A nanobody against a HEAT repeat protein from Scytonema

The target was a HEAT repeat domain-containing protein from Scytonema sp. UIC 10036, or possibly one domain of it: MRAEVVQELARSFKDDPDTLTILKANTNADDWKVRVVALRELARGFKDDPDTFTILKDYAKCNDSNIQKVALRELARGFKNDPDILNILKACASSDDSKVQKAALRELARGFKIDIQKDKELLKEIRQL

The starting binder was a nanobody (VHH) of 125 residues: QVQLVESGGGSVQAGGSLRLSCAASGNTSSINAMGWFRQGPGKEREGVASIGVYAGSTYYTDSVKGRFTISQDNAKNTIYLQMNSLKPEDTAMYFCAGAREGRPYLTDVDEVDYWGRGTQVTVSS

Folding the sequences together gives this model.
């Protein structure tokens, strides 16, 4: 299924029960562009489905930096109140992959200032972005 | 340095159930995804079900959706495949698989880093 079709389905047919099923399946599509679109639309339109949170967390810990960045952004912005999110962001801020590290640091700086205000090493890393 | 050991295979009549287990040992902290593949007589090995190890997201091939359930027990480094409503076409050697990198789903044999020896499932009419 093409990425633009997945996006249209998610936005125009949100109330169709097949839409959620198709989005979940397309988070595992062969085309990485389809996976990114499916993950993003799932995160933004289907937060109440428990599989959404589970899928996002697994993608945040996978070893594909392009998809990890999408998962980290959507988790930080859509699921901020869950205590797992701060822990995931801190772990990814120590990633050997600089793209993942920077994505995590940006989300910490954007939305978790109070949570990290006494962490001198983390604040130092954020200042160097 | 990771070993995968399957158990729970056997023979059953159509409509029956089996539960497969796969225990992982060795350097398991590097595993990102685990899953089950199967190879029927004269067929290529195909993905059946997979689970993301960190949070437990699942994937199923279409032919088993609603009949098979993958699960994990992280304390035992073990995954399971509950197979219900078995059909003769489910007859295959079932392999546990693990991968260090990529998607948290295992659907392509080329993504697999670790294979088990396999356990036979035979479903008779």
């Amino acid at each position: 299924m093409r990425a633009e079709v997945v996006q249209e389905l998610a936005r125009s047919f949100k109330d169709d029960p097949d839409t959620l099923t198709i989005l979940k399946a397309n988070t595992n599509a062969d085309d990485w562009k389809v996976r990114v679109v499916a993950l993003r639309e799932l995160a933004r339109g289907f937060k109440d489905d428990p599989d959404t949170f589970t899928i996002l967390k697994d993608y945040a810990k996978c070893n594909d930096s392009n998809i990890q960045k999408v998962a980290l952004r959507e988790l930080a912005r859509g699921f901020k109140n869950d205590p797992d999110i701060l822990n995931i962001l801190k772990a990814c801020a120590s990633s050997d992959d600089s793209k993942v590290q920077k994505a995590a640091l940006r989300e910490l700086a954007r939305g978790f200032k109070i949570d990290i205000q006494k962490d001198k090493e983390l604040l130092k890393e954020i200042r160097q972005l | 340095q990771v070993q995968l050991v399957e158990s729970g295979g056997g023979s059953v009549q159509a409509g029956g159930s089996l539960r497969l287990s796969c225990a992982a040992s060795g350097n398991t902290s590097s595993i990102n995804a685990m899953g089950w593949f199967r190879q029927g007589p004269g067929k290529e090995r195909e993905g059946v079900a997979s689970i993301g190890v960190y949070a437990g997201s699942t994937y199923y091939t279409d032919s088993v959706k609603g009949r098979f359930t993958i699960s994990q027990d992280n304390a035992k480094n073990t995954i399971y495949l509950q197979m219900n409503s078995l059909k003769p076409e489910d007859t295959a050697m079932y392999f546990c698989a693990g991968a260090r990198e990529g998607r948290p789903y295992l659907t392509d044999v080329d993504e697999v880093d670790y294979w088990g020896r396999g356990t036979q499932v035979t479903v008779s009419s």

Residues are numbered sequentially along each chain, not by an antibody scheme. Every structure and binding outcome described here was computed, and none was measured.

The site was largely helical, with target D58 and Y59 at its center. The binder's CDR2 loop gathered around target D58, hydrogen bonding to it through the backbone of Y54, A55, G56 and S57, while the Y54 ring lay against target K57, K61 and I88. In CDR3, binder R103, P104 and Y105 covered target Y59, and R103 formed a salt bridge with target D30. From CDR1, N32 rested on target C62.

Trial 1 made the substitution S57Y in CDR2. The serine had touched target T54 and I55 and bonded to target D58 through both backbone and side chain. Predicted affinity fell relative to the starting design. The tyrosine lay against target D51 and I55 and kept the backbone bond, but the side-chain bond to D58 was gone, a loss the ring apparently could not repay.

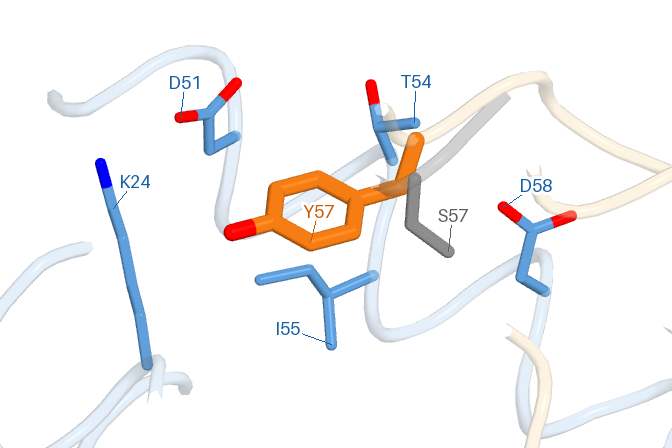
S57Y, with the old side chain gray, the new one orange, and target residues including D51, T54, I55 and D58 blue. Only one of the repeated predictions is pictured each time, with dashes for its possible hydrogen bonds; the text follows the consensus of the predictions, so the two can differ.

Trial 2 introduced G52P at a CDR2 glycine that only grazed target D58. The variant was predicted to bind far worse and could not be placed on the target with confidence. Proline adds bulk and restricts the backbone, and either might have disturbed the loop around that aspartate.

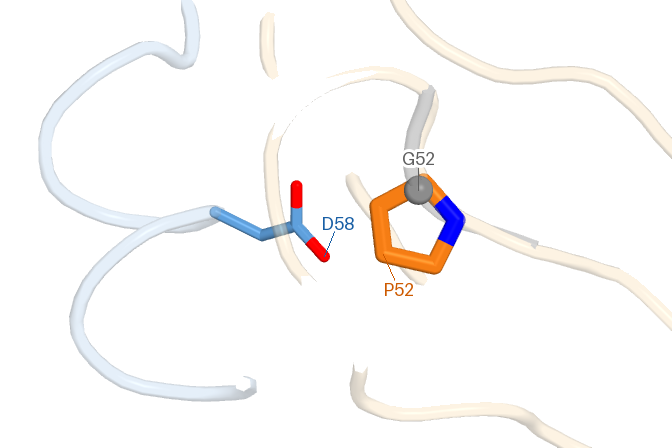
G52P laid onto the earlier design's pose, beside target D58.

In trial 3, S57V replaced the binder hydroxyl that bonded to target D58 with a branched, nonpolar side chain. The calculation strongly disfavored it, and no reliable pose emerged. Like tyrosine, valine could not reproduce the serine's short polar reach, and its branching may also have crowded the turn.

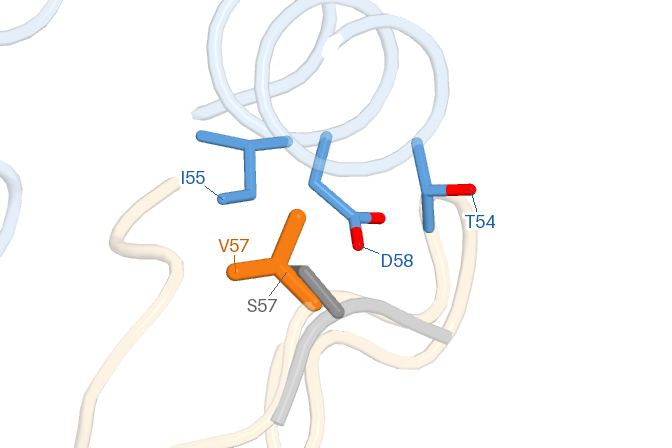
S57V overlaid on the earlier pose, with target T54, I55 and D58.

Trial 4 tested P104G in CDR3, where the proline had rested on target D58 and Y59. The predicted effect was strongly negative, leaving the binding geometry uncertain. Glycine probably cost the loop a nonpolar contact while making it more flexible.

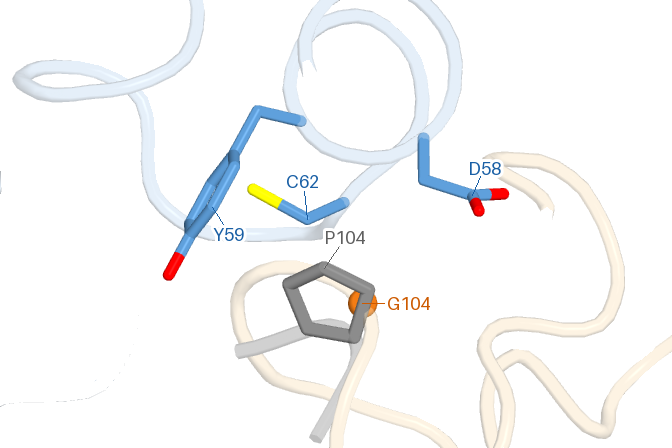
P104G placed in the earlier pose, near target D58, Y59 and C62.

Trial 5 exchanged the same proline, with its contacts to target D58 and Y59, through P104I. Predicted binding improved, and this became the best design so far. Isoleucine kept both contacts and also reached target I55, suggesting that a larger hydrophobic side chain filled the patch more fully. Its neighbors adjusted too: binder S57 gained hydrogen bonds to the backbone of target T54 and I55, although CDR2 lost its packing against T54 and binder R103 lost a bond to the backbone of target A29.

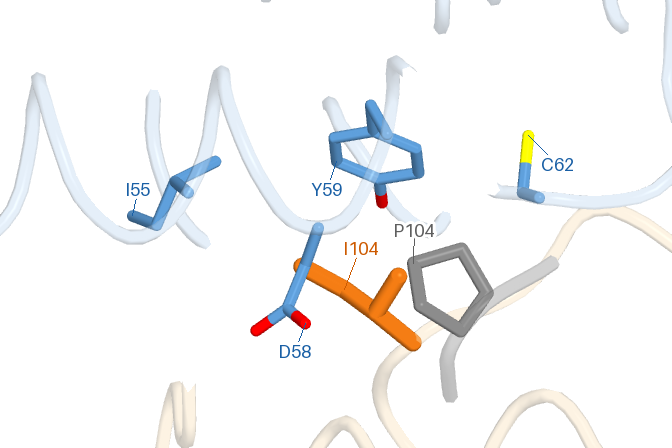
P104I among target I55, D58, Y59 and C62.

Trial 6 added E111Q to that design, at a CDR3 glutamate that hydrogen bonded to target N28. Predicted affinity rose, and the substitution was carried forward. Glutamine bonded to the same asparagine, so the contacts alone did not explain the gain. Removing a negative charge near target D30 was a plausible cause.

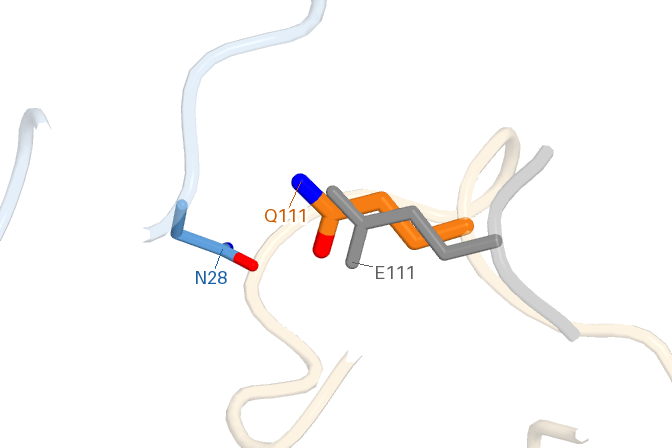
E111Q beside target N28.

Trial 7 combined N32R+A55L. Binder N32 had touched target C62 and bonded to its backbone and to target N63, while binder A55 sat against target K57 and D58. The pair was predicted to bind far worse, and no dependable pose was found. Both substitutions put larger side chains into close contacts, so crowding was possible, but neither could be blamed individually.

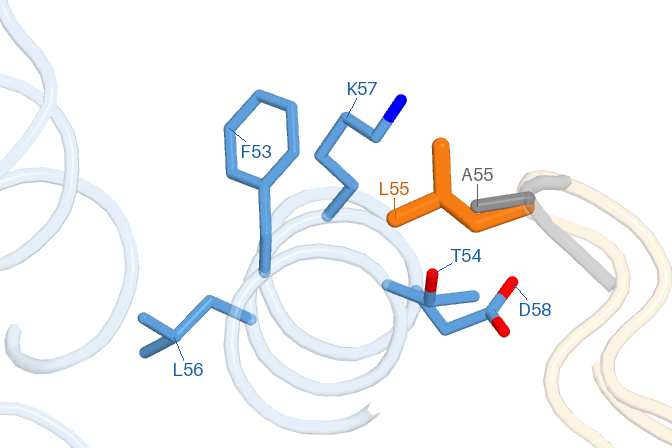
A55L laid onto the earlier pose, with target T54, K57 and D58.

Trial 8, S57G, removed the side chain of a binder residue that now bonded to target D58 and to the backbone of target T54 and I55. Predicted binding was sharply reduced, with no trustworthy placement of the nanobody. Since glycine cannot crowd its neighbors, the simplest explanation shared with tyrosine and valine was the loss of a precisely placed hydroxyl.

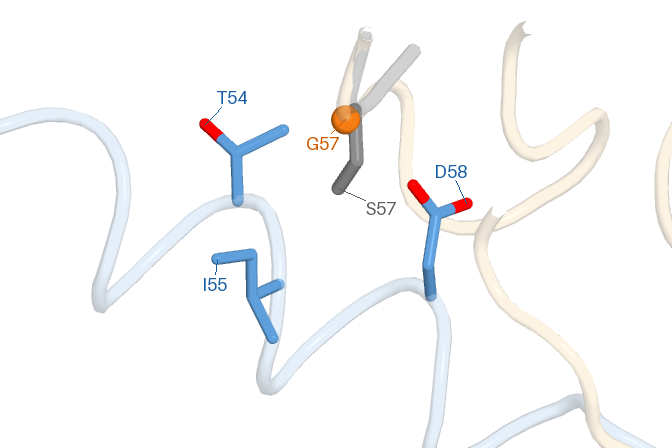
S57G superimposed on the earlier pose, near target T54, I55 and D58.

Trial 9 made Y105N in CDR3, where the tyrosine lay against target N28 and I55. Predicted affinity fell steeply, and the complex could not be modelled confidently. A small polar amide presumably could not cover the surface that the broad aromatic ring had covered.

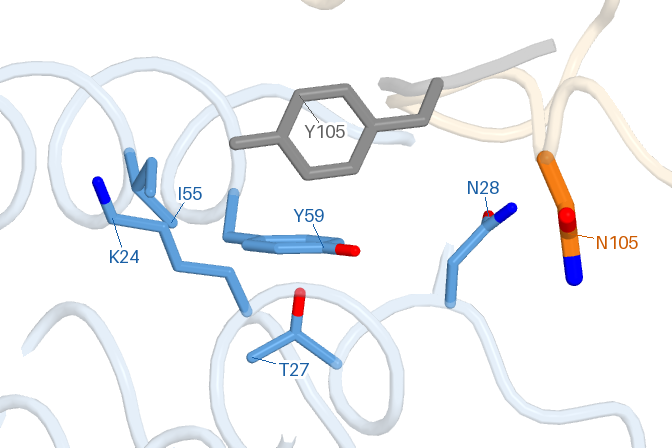
Y105N set in the earlier pose, with target K24, T27, N28, I55 and Y59.

Trial 10 reversed a CDR3 charge with E101R, at a residue that only brushed target C62 and N63. Predicted binding was essentially unchanged, and the substitution was not kept. Arginine remained just as peripheral. Binder R100 gained a backbone bond to target N63 while binder S57 lost its packing on target I55, with little apparent net effect.

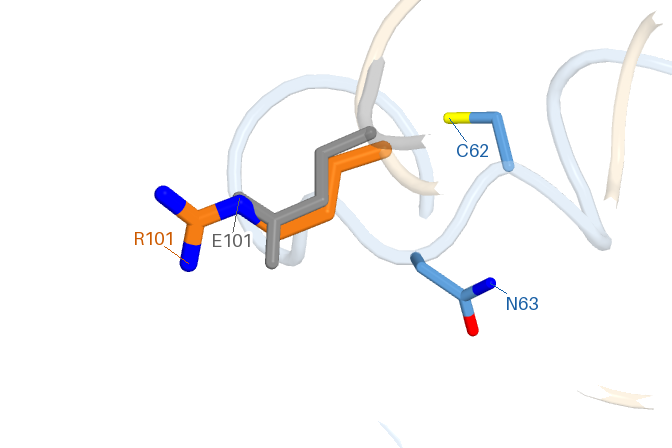
E101R next to target C62 and N63.

Trial 11 paired Y105F+D108N in CDR3. The tyrosine had leaned on target N28 and I55, whereas the aspartate had no consistent target contact. The calculation favored the pair, which joined P104I+E111Q in the best design so far. F105 preserved the packing and added a backbone hydrogen bond to target N28, while N108 still had no steady partner. The gain could have come from a better seated ring, the removal of another negative charge, or both.

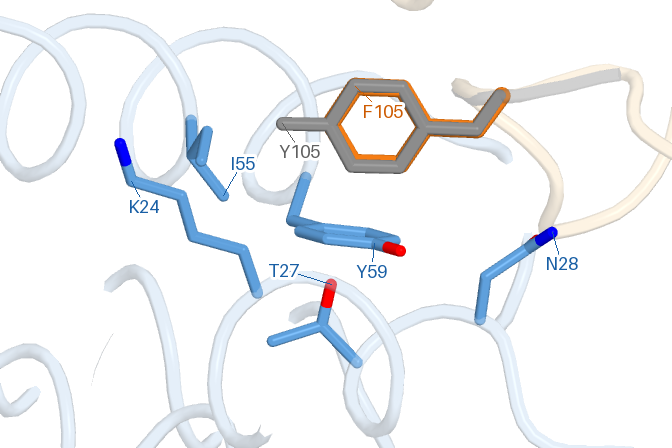
Y105F with target K24, T27, N28, I55 and Y59.

Trial 12 replaced two binder glycines through G52I+G102S. G52 lay at the fringe of target D58, and G102 shared a backbone-to-backbone hydrogen bond with target C62. The predicted effect was negative and large, and the pose was unresolved. Either loop might have needed glycine's small size or conformational freedom, but the trial could not separate them.

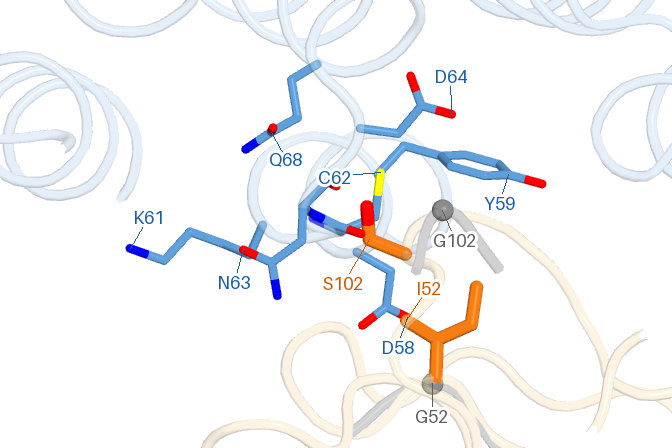
G52I+G102S laid onto the earlier pose, with target residues including D58, C62 and N63.

Trial 13 changed only the CDR3 glycine that bonded to the backbone of target C62, using G102T. This variant was predicted to bind much worse. Threonine bonded to target R35 and touched target N63 and D64, but the C62 bond disappeared. Binder N32 also lost its bonds to target C62 and N63, and binder R103 its bond to the backbone of target N28. Making room for a side chain seemed to disrupt a network worth more than the new contacts.

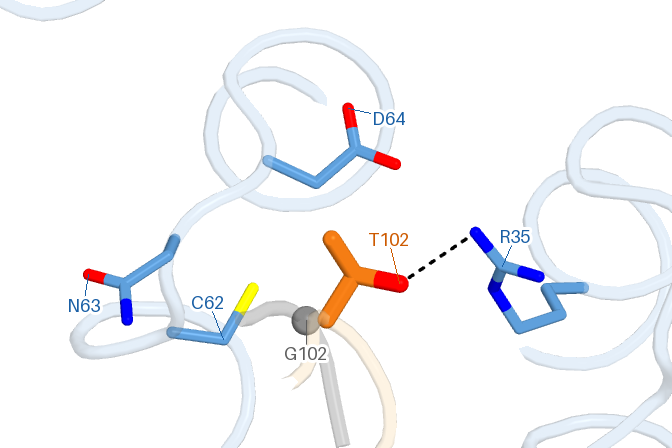
G102T among target R35, C62, N63 and D64.

Trial 14, Q111E, restored the binder's original glutamate where the glutamine now made only glancing contact with target N28. Predicted binding was reduced. Glutamate formed a hydrogen bond to N28 but brought its charge close to target D30. Together with trial 6, this suggested that repulsion between the carboxylates outweighed the bond.

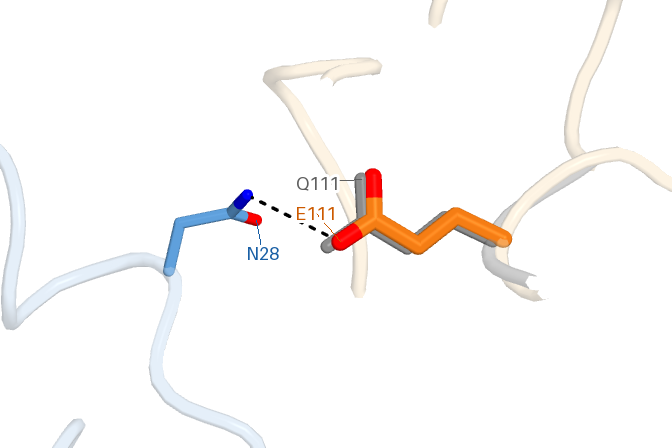
Q111E beside target N28.

Trial 15 introduced S57R+R103Q. Binder S57 had bonded to target T54, I55 and D58. Binder R103 had bonded to target N28 and paired with target D30, though it also lay near the positive charge of target R35. The combination was heavily disfavored by the calculation and gave no credible pose. Losing the serine might have sufficed, given the earlier trials, so the value of the salt bridge remained unsettled.

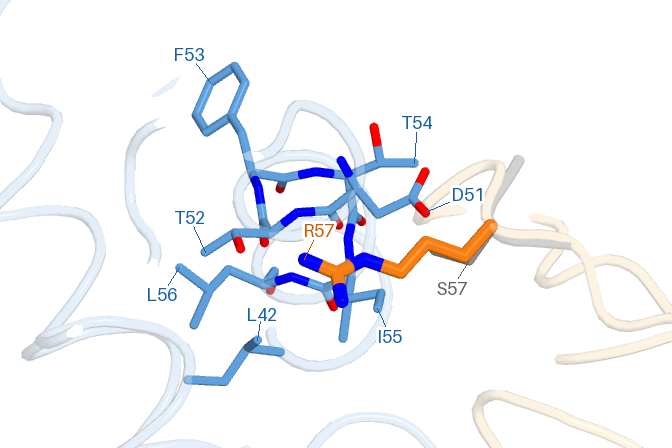
S57R overlaid on the earlier pose, with target residues including D51, T54 and I55.

Trial 16 used E101Q to neutralize the binder glutamate that skimmed target C62. Predicted affinity stayed about level, and the glutamate was retained. Glutamine made only marginal contact with target C62 and N63. Negative, positive and neutral side chains had thus fared alike here, probably because none engaged the target closely.

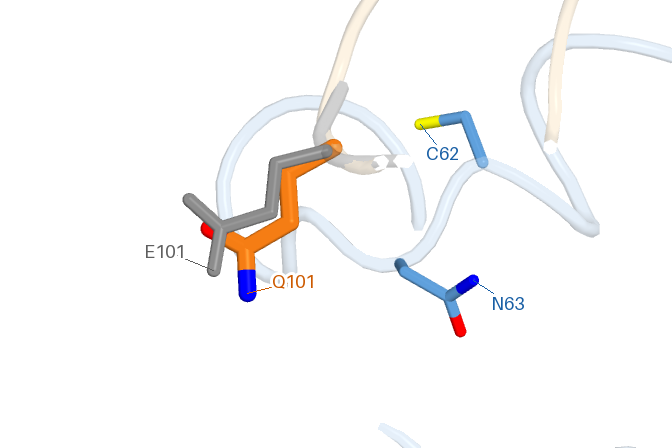
E101Q next to target C62 and N63.

Trial 17 tested I104R+Q111T. The binder's isoleucine had covered target I55, D58 and Y59, and its glutamine had lightly touched target N28. The variant was predicted to bind worse and was set aside. R104 kept the packing and added a salt bridge to target D58 and backbone bonds to target N28 and Y59, while T111 met target D30. However, the pose shifted, and binder N32 left target C62 for altered contacts with target N63. That rearrangement may have offset the new bonds, though the responsible substitution was not isolated.

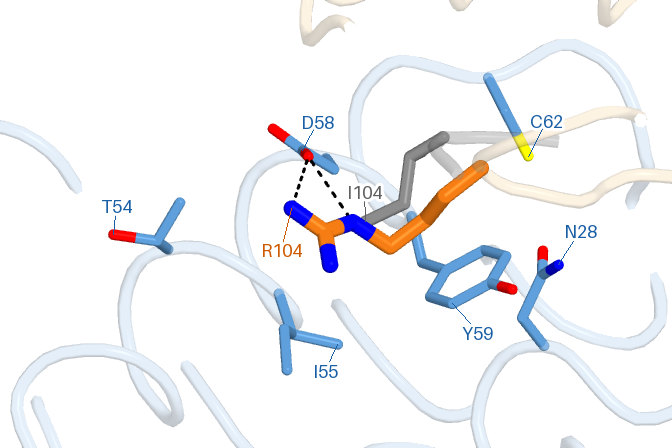
I104R with target residues including N28, I55, D58 and Y59.

The best design overall came from trial 11 and carried P104I+Y105F+D108N+E111Q. It was predicted to bind far better than the starting nanobody, with a confidently modelled interface.

Its sequence was: QVQLVESGGGSVQAGGSLRLSCAASGNTSSINAMGWFRQGPGKEREGVASIGVYAGSTYYTDSVKGRFTISQDNAKNTIYLQMNSLKPEDTAMYFCAGAREGRIFLTNVDQVDYWGRGTQVTVSS

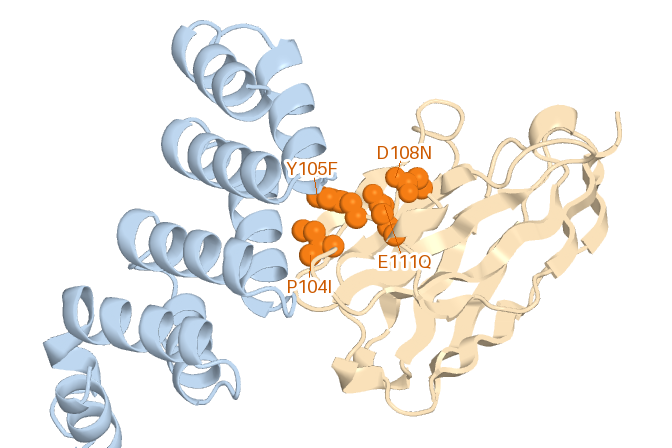
The final complex, with the target pale blue, the binder pale orange and the side chains that differ from the start as orange spheres.

The predictions favored a binder that surrounded target D58 with hydrogen bonds from the CDR2 backbone and from serine at position 57. Beside this polar anchor, they favored hydrophobic cover from CDR3: isoleucine at 104 over target I55, D58 and Y59, and an aromatic ring at 105 against target N28 and I55. Binder N32 and G102 held the backbone of target C62, and glycine was preferred to the replacements tried at binder positions 52 and 102. Binder Y54 against target K57, K61 and I88, R103 at target D30, and T107 at target N28 completed the modelled interface, although none was varied alone.

At the margins, the calculation preferred a neutral amide to an acid at binder position 111, near target D30, and was indifferent to charge at 101. The changes to avoid, by these predictions, were replacing the binder's S57, adding bulk at those two glycines, and shrinking its side chains at 104 or 105. New hydrogen bonds or a new salt bridge did not raise predicted affinity in the variants that gave up the existing bonds to target C62.